The target is a bacterial Peptidase M24 domain-containing protein: MVDSRTQEIWNAVRDARDAAVTFLREQFELGGEVRGYEVDQVARALIVDRGYGEYFVHRTGHSMDIDLHGSGPNLDNLETRDDRLLVPGIGFSVEPGIYIPDEIGVRSEINVYWGPDGPEVSPRDIQQEIFLLMDV

The starting nanobody, numbered sequentially along its chain, is: DVQLVESGGGLVQPGGSLRLSCAASGDGISIFPMGWYRQAPGKQRELVATIMYDGDTNYADSVKGRFTISRDNAKNTVYLQMNSLRPEDTAVYYCNAFMSVGYGPARLYWGQGTLVTVSS

Here is the predicted structure of the unmutated complex.
Amino acid sequence: MVDSRTQEIWNAVRDARDAAVTFLREQFELGGEVRGYEVDQVARALIVDRGYGEYFVHRTGHSMDIDLHGSGPNLDNLETRDDRLLVPGIGFSVEPGIYIPDEIGVRSEINVYWGPDGPEVSPRDIQQEIFLLMDV
Amino acid sequence: DVQLVESGGGLVQPGGSLRLSCAASGDGISIFPMGWYRQAPGKQRELVATIMYDGDTNYADSVKGRFTISRDNAKNTVYLQMNSLRPEDTAVYYCNAFMSVGYGPARLYWGQGTLVTVSS
């Protein structure tokens, strides 16, 4: 059984991941321009609101190409305010995480391709619940 | 229940000014980006301005230098100061906000709109 604090931390990570994706989809539907730092701000602000902001110690995501780490916009408003525009044909990760020293670390990663019909999430079946690793 | 309520619209002459307000209400809301959009009759809804929780702003080119978006996070309210108004600014103005309720999933909420008419 997962204790309530572990569940709360997972929920914050999951909800931040999903807020970033929802923000991207809503902005695409509205024809709005989205910059890398804006996506980080959405995910980070949610984690801050949940009380874990000091433990989200990296950017929300990074650009991707065939070499894994691309040269395109990063989802970053932590060390760098990445104000480059997300444009059709790019890919990036969405990977918020909470890391409490000597206690627990949780991260959830998905990839997003910004296609001509909007953001496409990979993998299709995204983790929705934390799994217990007991009684193996 | 969560509501976004716009106010401050009305009839104004060209060159005039108006200030729109949009207040979010509801128990347990957390608000992230907020924005203003407008829709003129027979046209698609278009972006006017957005403001992030930390105050960073973006503007449509058609309103840069004339409109200013701001927010008061303590009041869950976004403002749009509209100066040097032109007849082409005539539209229903909608606010929106990206919000979570009760630590639920975040989603986009819209107000019902406020009419701005710029005419002699």
């Amino acid at each position: 059984m997962v204790d309530s604090r572990t569940q709360e931390i997972w929920n914050a990570v999951r909800d931040a991941r999903d807020a970033a994706v929802t923000f991207l989809r809503e902005q695409f539907e509205l024809g709005g321009e989205v910059r890398g730092y804006e996506v980080d701000q959405v995910a980070r602000a949610l984690i801050v609101d949940r009380g874990y902001g000091e433990y989200f110690v990296h950017r929300t995501g990074h650009s991707m190409d065939i070499d894994l780490h691309g040269s395109g916009p990063n989802l970053d408003n932590l060390e760098t305010r990445d104000d480059r525009l997300l444009v059709p044909g790019i890919g990036f990760s969405v990977e918020p995480g909470i890391y409490i020293p000597d206690e627990i670390g949780v991260r959830s990663e998905i990839n997003v391709y910004w296609g001509p019909d909007g953001p496409e999430v990979s993998p299709r079946d995204i983790q929705q619940e934390i799994f217990l690793l007991m009684d193996v | 229940d969560v509501q976004l309520v716009e106010s401050g619209g009305g009839l104004v002459q060209p060159g005039g000014s108006l200030r729109l307000s949009c207040a979010a209400s509801g128990d347990g809301i957390s608000i992230f980006p907020m924005g203003w959009y407008r829709q003129a009759p027979g046209k698609q809804r278009e972006l006017v301005a957005t403001i992030m929780y930390d105050g960073d702003t973006n503007y449509a080119d058609s309103v840069k230098g004339r409109f200013t978006i701001s927010r008061d996070n303590a009041k869950n309210t976004v403002y749009l100061q509209m100066n040097s108004l032109r007849p082409e600014d005539t539209a229903v103005y909608y606010c929106n906000a990206f919000m979570s309720v009760g630590y639920g999933p975040a989603r986009l909420y819209w107000g019902q709109g406020t009419l701005v008419t710029v005419s002699s």

All structures and binding outcomes here are computed predictions, and none has been measured.

What does p.Pro33Lys/p.Tyr53Phe do, given that the binder's Pro33 in CDR1 rests on target Phe23 and Val42, while its Tyr53 in CDR2 grazes target Gln41? The design is far superior by the score and becomes the parent sequence. Lys33 keeps the contact with target Phe23 and adds a hydrogen bond to Gln27 and a salt bridge to Glu38. These bonds may help, but Phe53, still only grazing target Gln41, could share the credit.

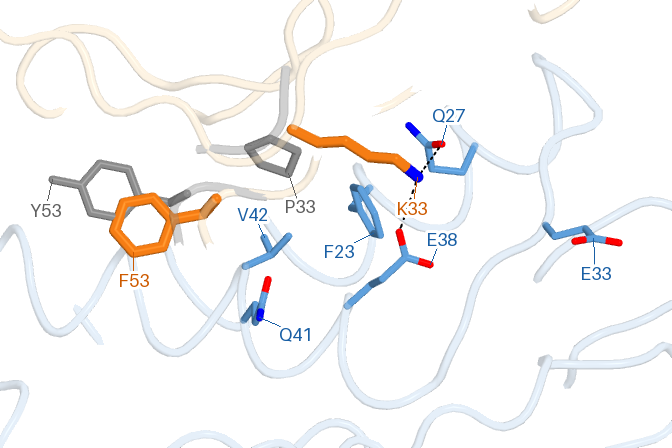
The p.Pro33Lys/p.Tyr53Phe edits appear near target Phe23, Gln27, Glu38 and Gln41, with old side chains gray, new ones orange and target residues blue. Each close-up shows one of several predicted models, with close polar atoms joined by dashes; the text follows the consensus of the predictions, so the two can differ.

In CDR3, Ser100 has no steady partner, Tyr103 lies against target Arg50, and Leu108 against target Glu26 and Leu30. How does p.Ser100Phe/p.Tyr103Arg/p.Leu108Ile fare? It is inferior by the score. Phe100 reaches target Leu46 and Asp49, and Ile108 adds a backbone hydrogen bond to target Glu26. However, Arg103 makes only glancing contacts and binder Ser30 loses its hydrogen bond to target Asp49, losses that may outweigh the gains.

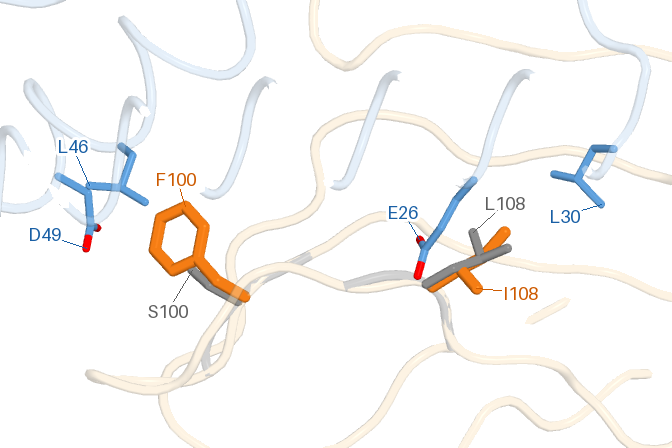
The p.Leu108Ile/p.Ser100Phe edits are shown with target Glu26, Leu30, Leu46 and Asp49.

What follows from p.Phe32Leu/p.Tyr103Arg/p.Gly104Met, where Phe32 covers target Val42, Ala45 and Leu46, Tyr103 meets target Arg50, and Gly104 has no lasting contact? By the score, this design is inferior. The smaller Leu32 lets go of target Val42, and Met104 finds no partner. Arg103 sits near target Arg50 without a compensating salt bridge, so repulsion may contribute.

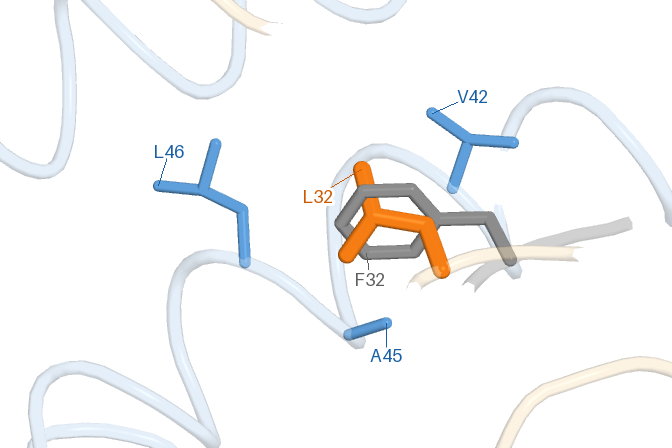
The p.Phe32Leu edit is shown beside target Val42, Ala45 and Leu46.

Binder Met52 touches target Glu38 and Gln41, Asn96 brushes target Leu30, and Phe98 nestles against target Thr22, Phe23 and Val42. What happens with p.Met52Arg/p.Asn96Tyr/p.Phe98Lys? The result is far inferior by the score, with no reliable docking. Placing a charge where Phe98 covers a largely nonpolar patch is a plausible cause, though the other edits may also hurt.

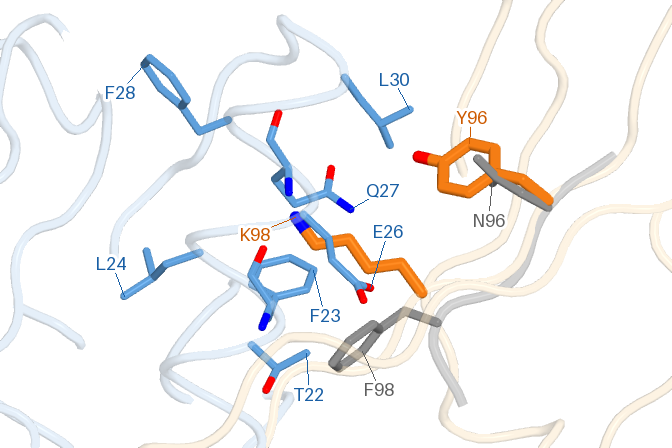
The p.Phe98Lys/p.Asn96Tyr edits, laid onto the parent's pose, appear near target Thr22, Phe23 and Leu30.

How does p.Phe32Leu/p.Lys33Leu/p.Tyr103Arg compare, when Phe32 lies on target Val42, Ala45 and Leu46, Lys33 engages target Phe23, Gln27 and Glu38, and Tyr103 leans on target Arg50? It is superior by the score and becomes the parent sequence. Leu32 holds target Ala45 and Leu46, while Leu33 keeps only target Phe23. Arg103 now forms a salt bridge with target Glu8 and a backbone hydrogen bond with Arg50, probably offsetting the like charge. The same edits at 32 and 103 lost alongside Lys33 and Met104, so their value appears to depend on context.

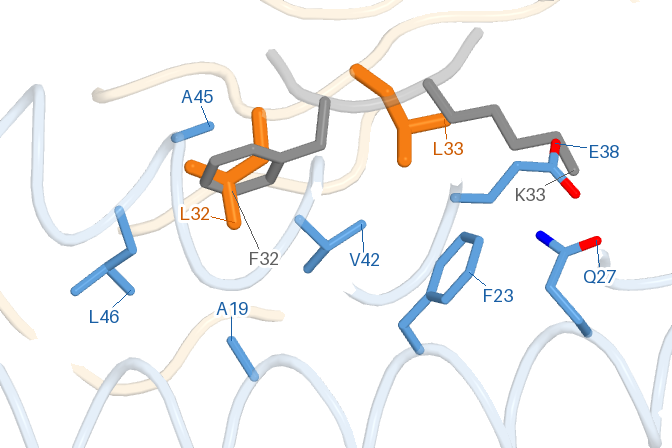
The p.Phe32Leu/p.Lys33Leu edits are shown with target Phe23, Gln27, Glu38, Ala45 and Leu46.

With Leu33 on target Phe23, Val101 free of steady contacts and Leu108 on target Glu26, what does p.Leu33Lys/p.Val101Thr/p.Leu108Ile yield? The score marks it as inferior. Ile108 adds target Thr22, and Thr101 gains nothing. Lys33 touches target Phe23 without recovering its polar bonds, perhaps leaving its charge unsatisfied.

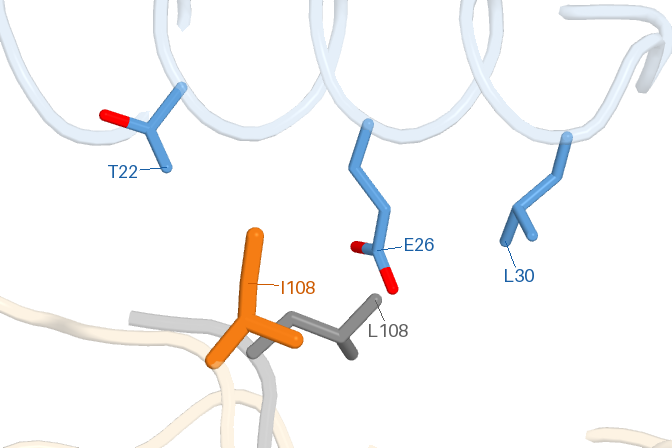
The p.Leu108Ile edit appears beside target Thr22, Glu26 and Leu30.

What is the effect of p.Leu32Ala/p.Gly104Leu/p.Leu108Trp, given that Leu32 contacts target Ala45 and Leu46, Gly104 skims target Arg50, and Leu108 meets target Glu26? This design is far inferior by the score, and its placement is uncertain. Alanine offers less nonpolar surface, leucine restricts a flexible glycine position, and tryptophan needs more room. Any of these could be responsible.

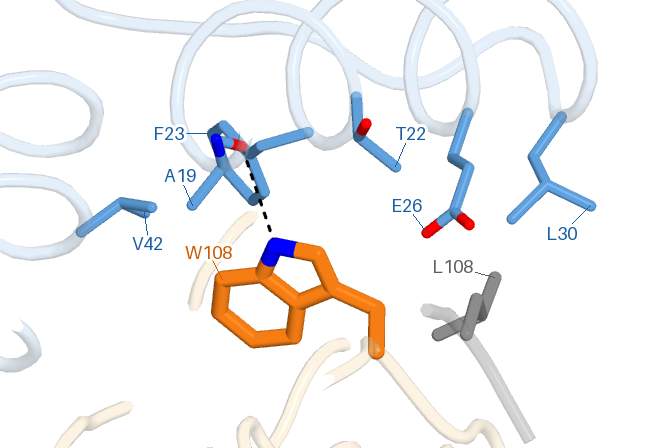
The p.Leu108Trp edit is shown among target Thr22, Phe23, Glu26 and Leu30.

Leu33 sits against target Phe23, Phe53 against target Ala45 and Val48, and Ala106 against target Ala19. Where does p.Leu33Asp/p.Phe53Asp/p.Ala106Asn stand? It is far inferior by the score, and no dependable pose emerges. Three nonpolar contacts are handed to polar groups, which are probably costly to strip of water, especially the two carboxylates.

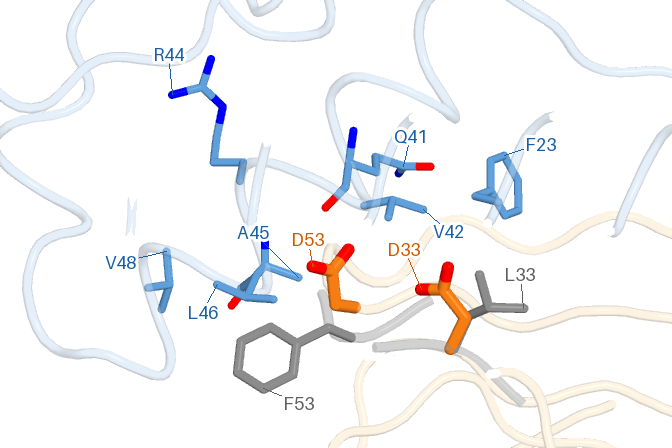
The p.Leu33Asp/p.Phe53Asp edits, superposed on the parent's pose, appear near target Phe23, Ala45 and Val48.

What about p.Leu33Lys/p.Phe53Val, again starting from Leu33 on target Phe23 and Phe53 on target Ala45 and Val48? By the score it is inferior. Lys33 regains its bonds to target Gln27 and Glu38, but Val53 merely brushes target Gln41, and binder Leu32 and Phe98 each lose a nonpolar contact. The polar bonds apparently cannot make up for the lost packing.

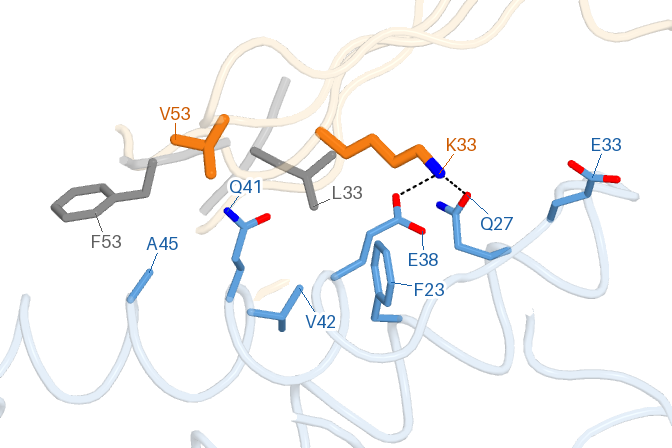
The p.Leu33Lys/p.Phe53Val edits are shown with target Phe23, Gln27, Glu38, Gln41 and Ala45.

How does p.Phe53His/p.Leu108Lys perform, replacing the ring against target Ala45 and Val48 and the leucine against target Glu26? The design comes out inferior by the score. His53 retains only target Ala45. Lys108 stays on target Glu26 and hydrogen-bonds to Gln27, but forms no salt bridge. Giving up hydrophobic surface may cost more than the new hydrogen bonding returns.

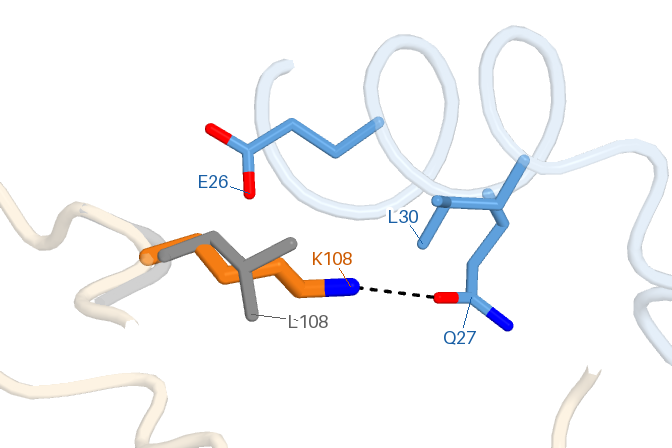
The p.Leu108Lys edit appears beside target Glu26, Gln27 and Leu30.

Asp54 in CDR2 hydrogen-bonds to target Gln41, Ser100 grazes target Arg50, and Leu108 rests on target Glu26. What comes of p.Asp54Thr/p.Ser100Phe/p.Leu108Ile? It is superior by the score and takes over as the parent sequence. Thr54 presses against target Gln41, Ile108 keeps target Glu26, and Phe100 covers target Leu46 and Asp49, while binder Ser30 and Leu32 lose their hold on that helix. Phe100 may take over their role. However, the edits at 100 and 108 lost in an earlier combination, so Thr54 or the changed background probably matters too.

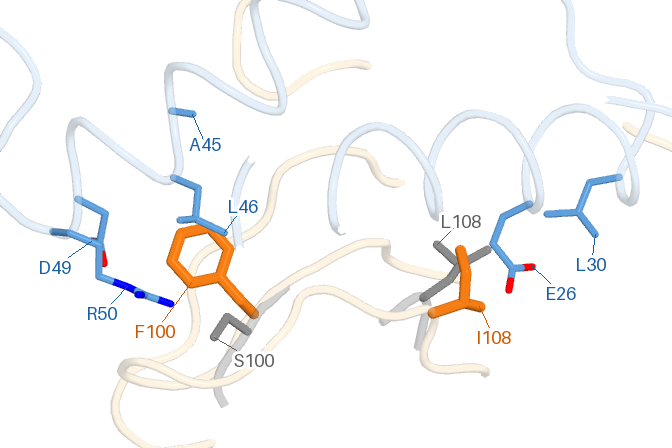
The p.Leu108Ile/p.Ser100Phe edits are shown with target Glu26, Leu46, Asp49 and Arg50.

What does p.Met52Thr/p.Phe100Arg/p.Arg103Ser do, when Met52 touches target Phe23 and Gln41, Phe100 covers target Leu46 and Asp49, and Arg103 engages target Glu8 and Arg50? The score places it as far inferior. The binder docks differently, with Arg100 paired to target Asp49 and neither Thr52 nor Ser103 holding a steady contact. One new salt bridge seems a poor exchange for three anchors.

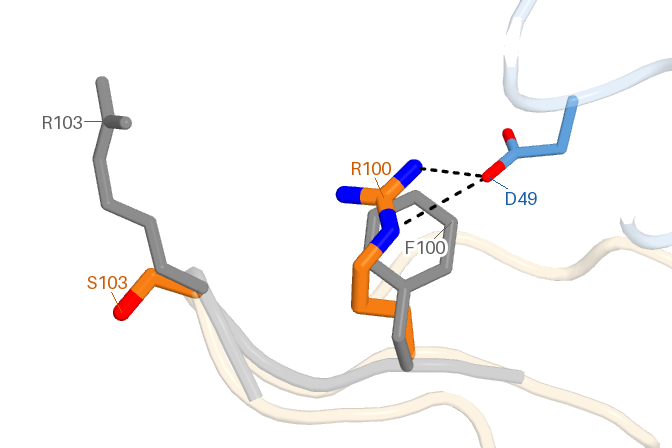
The p.Arg103Ser/p.Phe100Arg edits appear with target Asp49, the old binder laid onto the new pose.

In CDR2, Phe53 lies on target Gln41 and Ala45, Asp56 touches target Tyr37 and pairs with Arg81, and Asn58 has no steady partner. How does p.Phe53Leu/p.Asp56Ser/p.Asn58Gly fare? It is far inferior by the score. Leu53 only skims target Ala45, Ser56 keeps target Tyr37 without the salt bridge, and Gly58 makes no lasting contact. Losing both ring and charge likely outweighs the hydrogen bonds gained by binder Ser30 and Thr54.

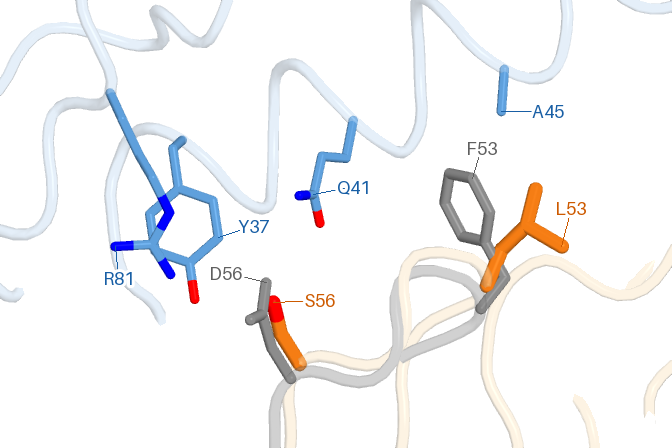
The p.Asp56Ser/p.Phe53Leu edits are shown with target Tyr37, Gln41, Ala45 and Arg81.

What results from p.Leu33Arg/p.Asp56Leu/p.Arg103Leu, given that Leu33 now just brushes target Phe23 and Gln27, while Asp56 and Arg103 pair with target Arg81 and Glu8? By the score the design is far inferior, with no trustworthy pose. Leucine can form neither salt bridge, which may explain the result, though the bulky, charged Arg33 could add to it.

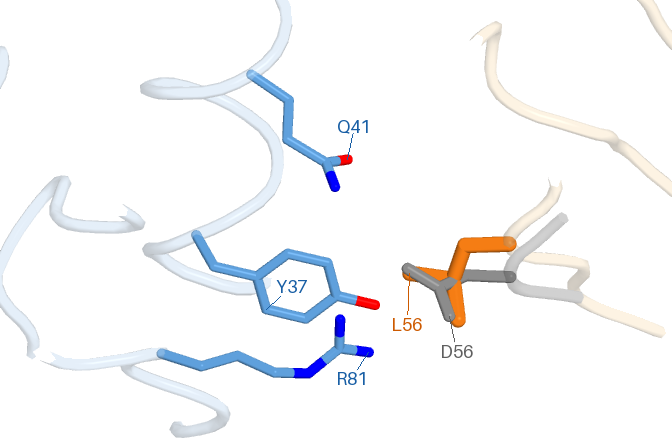
The p.Asp56Leu edit appears near target Tyr37, Gln41 and Arg81.

Leu33 lightly touches target Phe23 and Gln27, Phe100 rests on target Leu46 and Asp49, and Gly102 grazes target Asp49 and Arg50. How does p.Leu33Gln/p.Phe100Glu/p.Gly102Arg compare? It proves inferior by the score. Gln33 skims target Phe23, Arg102 finds no steady partner, and the pose shifts. Glu100 pairs with target Arg50 but lies close to Asp15 and Asp49, whose repulsion may cancel the benefit.

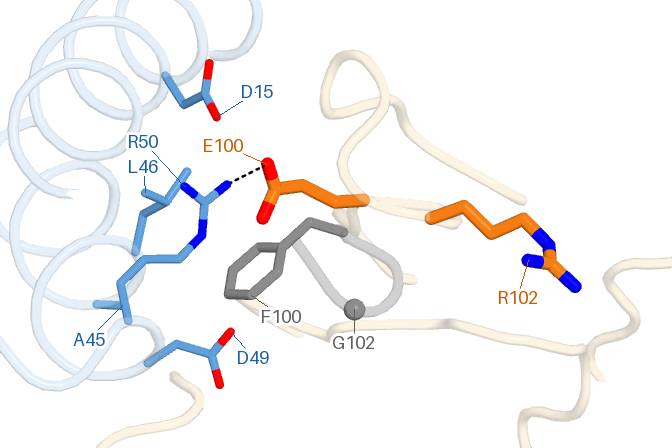
The p.Phe100Glu/p.Gly102Arg edits are shown with target Asp15, Leu46, Asp49 and Arg50.

What happens with p.Thr54Asn/p.Phe98Ile/p.Gly102Lys, where Thr54 meets target Gln41, Phe98 spans target Ala19, Thr22, Phe23 and Val42, and Gly102 brushes target Asp49 and Arg50? The outcome is inferior by the score. Asn54 loosens the contact with target Gln41, Lys102 has no lasting partner, and Ile98 reaches only target Phe23. Hydrophobicity alone seems insufficient at 98, where the ring's breadth probably matters.

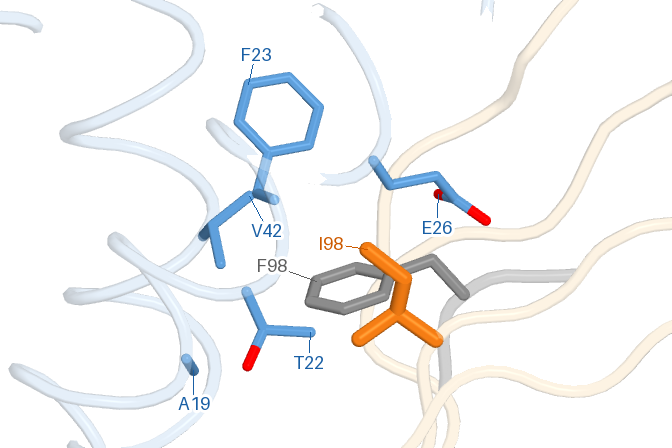
The p.Phe98Ile edit appears among target Ala19, Thr22, Phe23 and Val42.

With Leu32 grazing target Val42 and Ala45, Thr54 on target Gln41, and Arg103 engaging target Glu8 and Arg50, where does p.Leu32Lys/p.Thr54Lys/p.Arg103Leu land? It is far inferior by the score and cannot be placed with confidence. The salt bridge to target Glu8 is again sacrificed, and Lys32 would bring a charge to a nonpolar surface, but no single edit can be blamed.

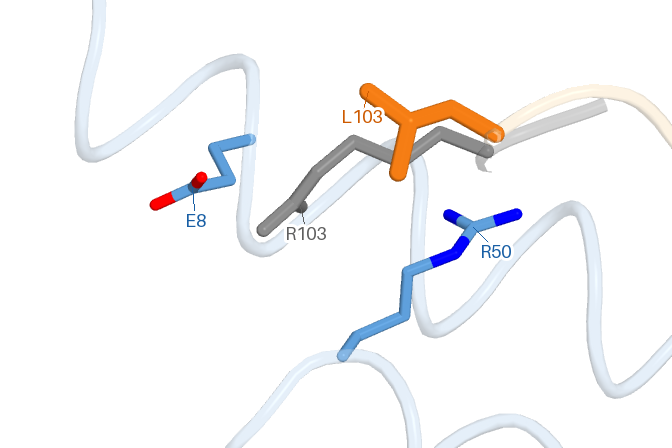
The p.Arg103Leu edit, laid onto the parent's pose, is shown with target Glu8 and Arg50.

How does p.Phe53His/p.Asp56Tyr/p.Gly102Asp turn out, when Phe53 touches target Gln41 and Ala45, Asp56 holds target Tyr37 and Arg81, and Gly102 skims target Asp49 and Arg50? The score finds it far inferior. His53 keeps both contacts and Tyr56 keeps target Tyr37, but the salt bridge to Arg81 disappears. That loss is a likely cause, and Asp102 also brings a negative charge near target Asp49.

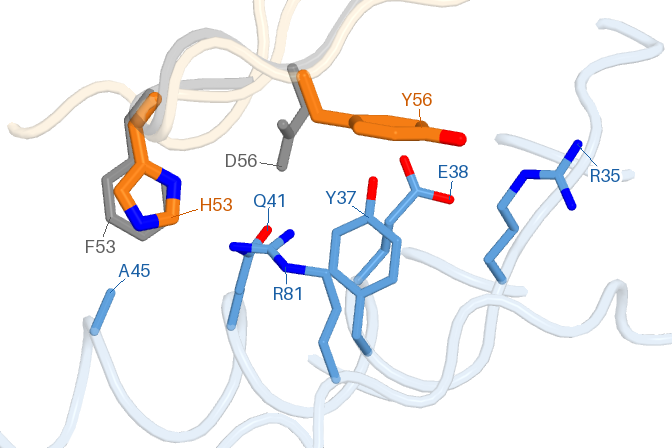
The p.Asp56Tyr/p.Phe53His edits are shown with target Tyr37, Gln41, Ala45 and Arg81.

The best design overall is the eleventh, which differs from the start by p.Phe32Leu/p.Pro33Leu/p.Tyr53Phe/p.Asp54Thr/p.Ser100Phe/p.Tyr103Arg/p.Leu108Ile. It is far superior to the start by the score, and its interface is predicted with confidence.

Its sequence is: DVQLVESGGGLVQPGGSLRLSCAASGDGISILLMGWYRQAPGKQRELVATIMFTGDTNYADSVKGRFTISRDNAKNTVYLQMNSLRPEDTAVYYCNAFMFVGRGPARIYWGQGTLVTVSS

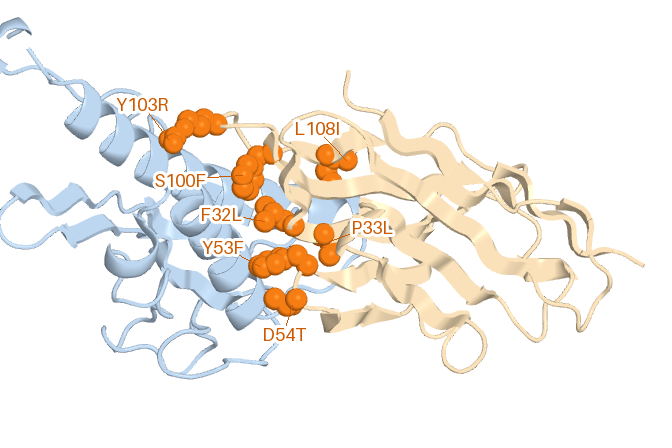
The final complex shows the target in pale blue and the binder in pale orange, with side chains that differ from the start as orange spheres.

The predictions favor a binder that covers this target's helices with broad nonpolar side chains. Phe98 spans target Ala19, Thr22, Phe23 and Val42, Phe53 lies on target Gln41 and Ala45, and Phe100 covers target Leu46 and Asp49. Around them, Met52 and Thr54 meet target Gln41, Ala106 fits target Ala19, Ile108 meets target Glu26, and the binder's framework Tyr37 and Trp110 rest on target Leu30. Two charges flank this surface: an acid at 56 for target Arg81, and an arginine at 103 that reaches target Glu8.

The predictions disfavor removing either salt bridge, replacing those phenylalanines with smaller or polar residues, placing acids near target Asp49, and replacing Gly102 or Gly104. Since every design combines several edits, these preferences are inferred from patterns and can shift with the surrounding sequence.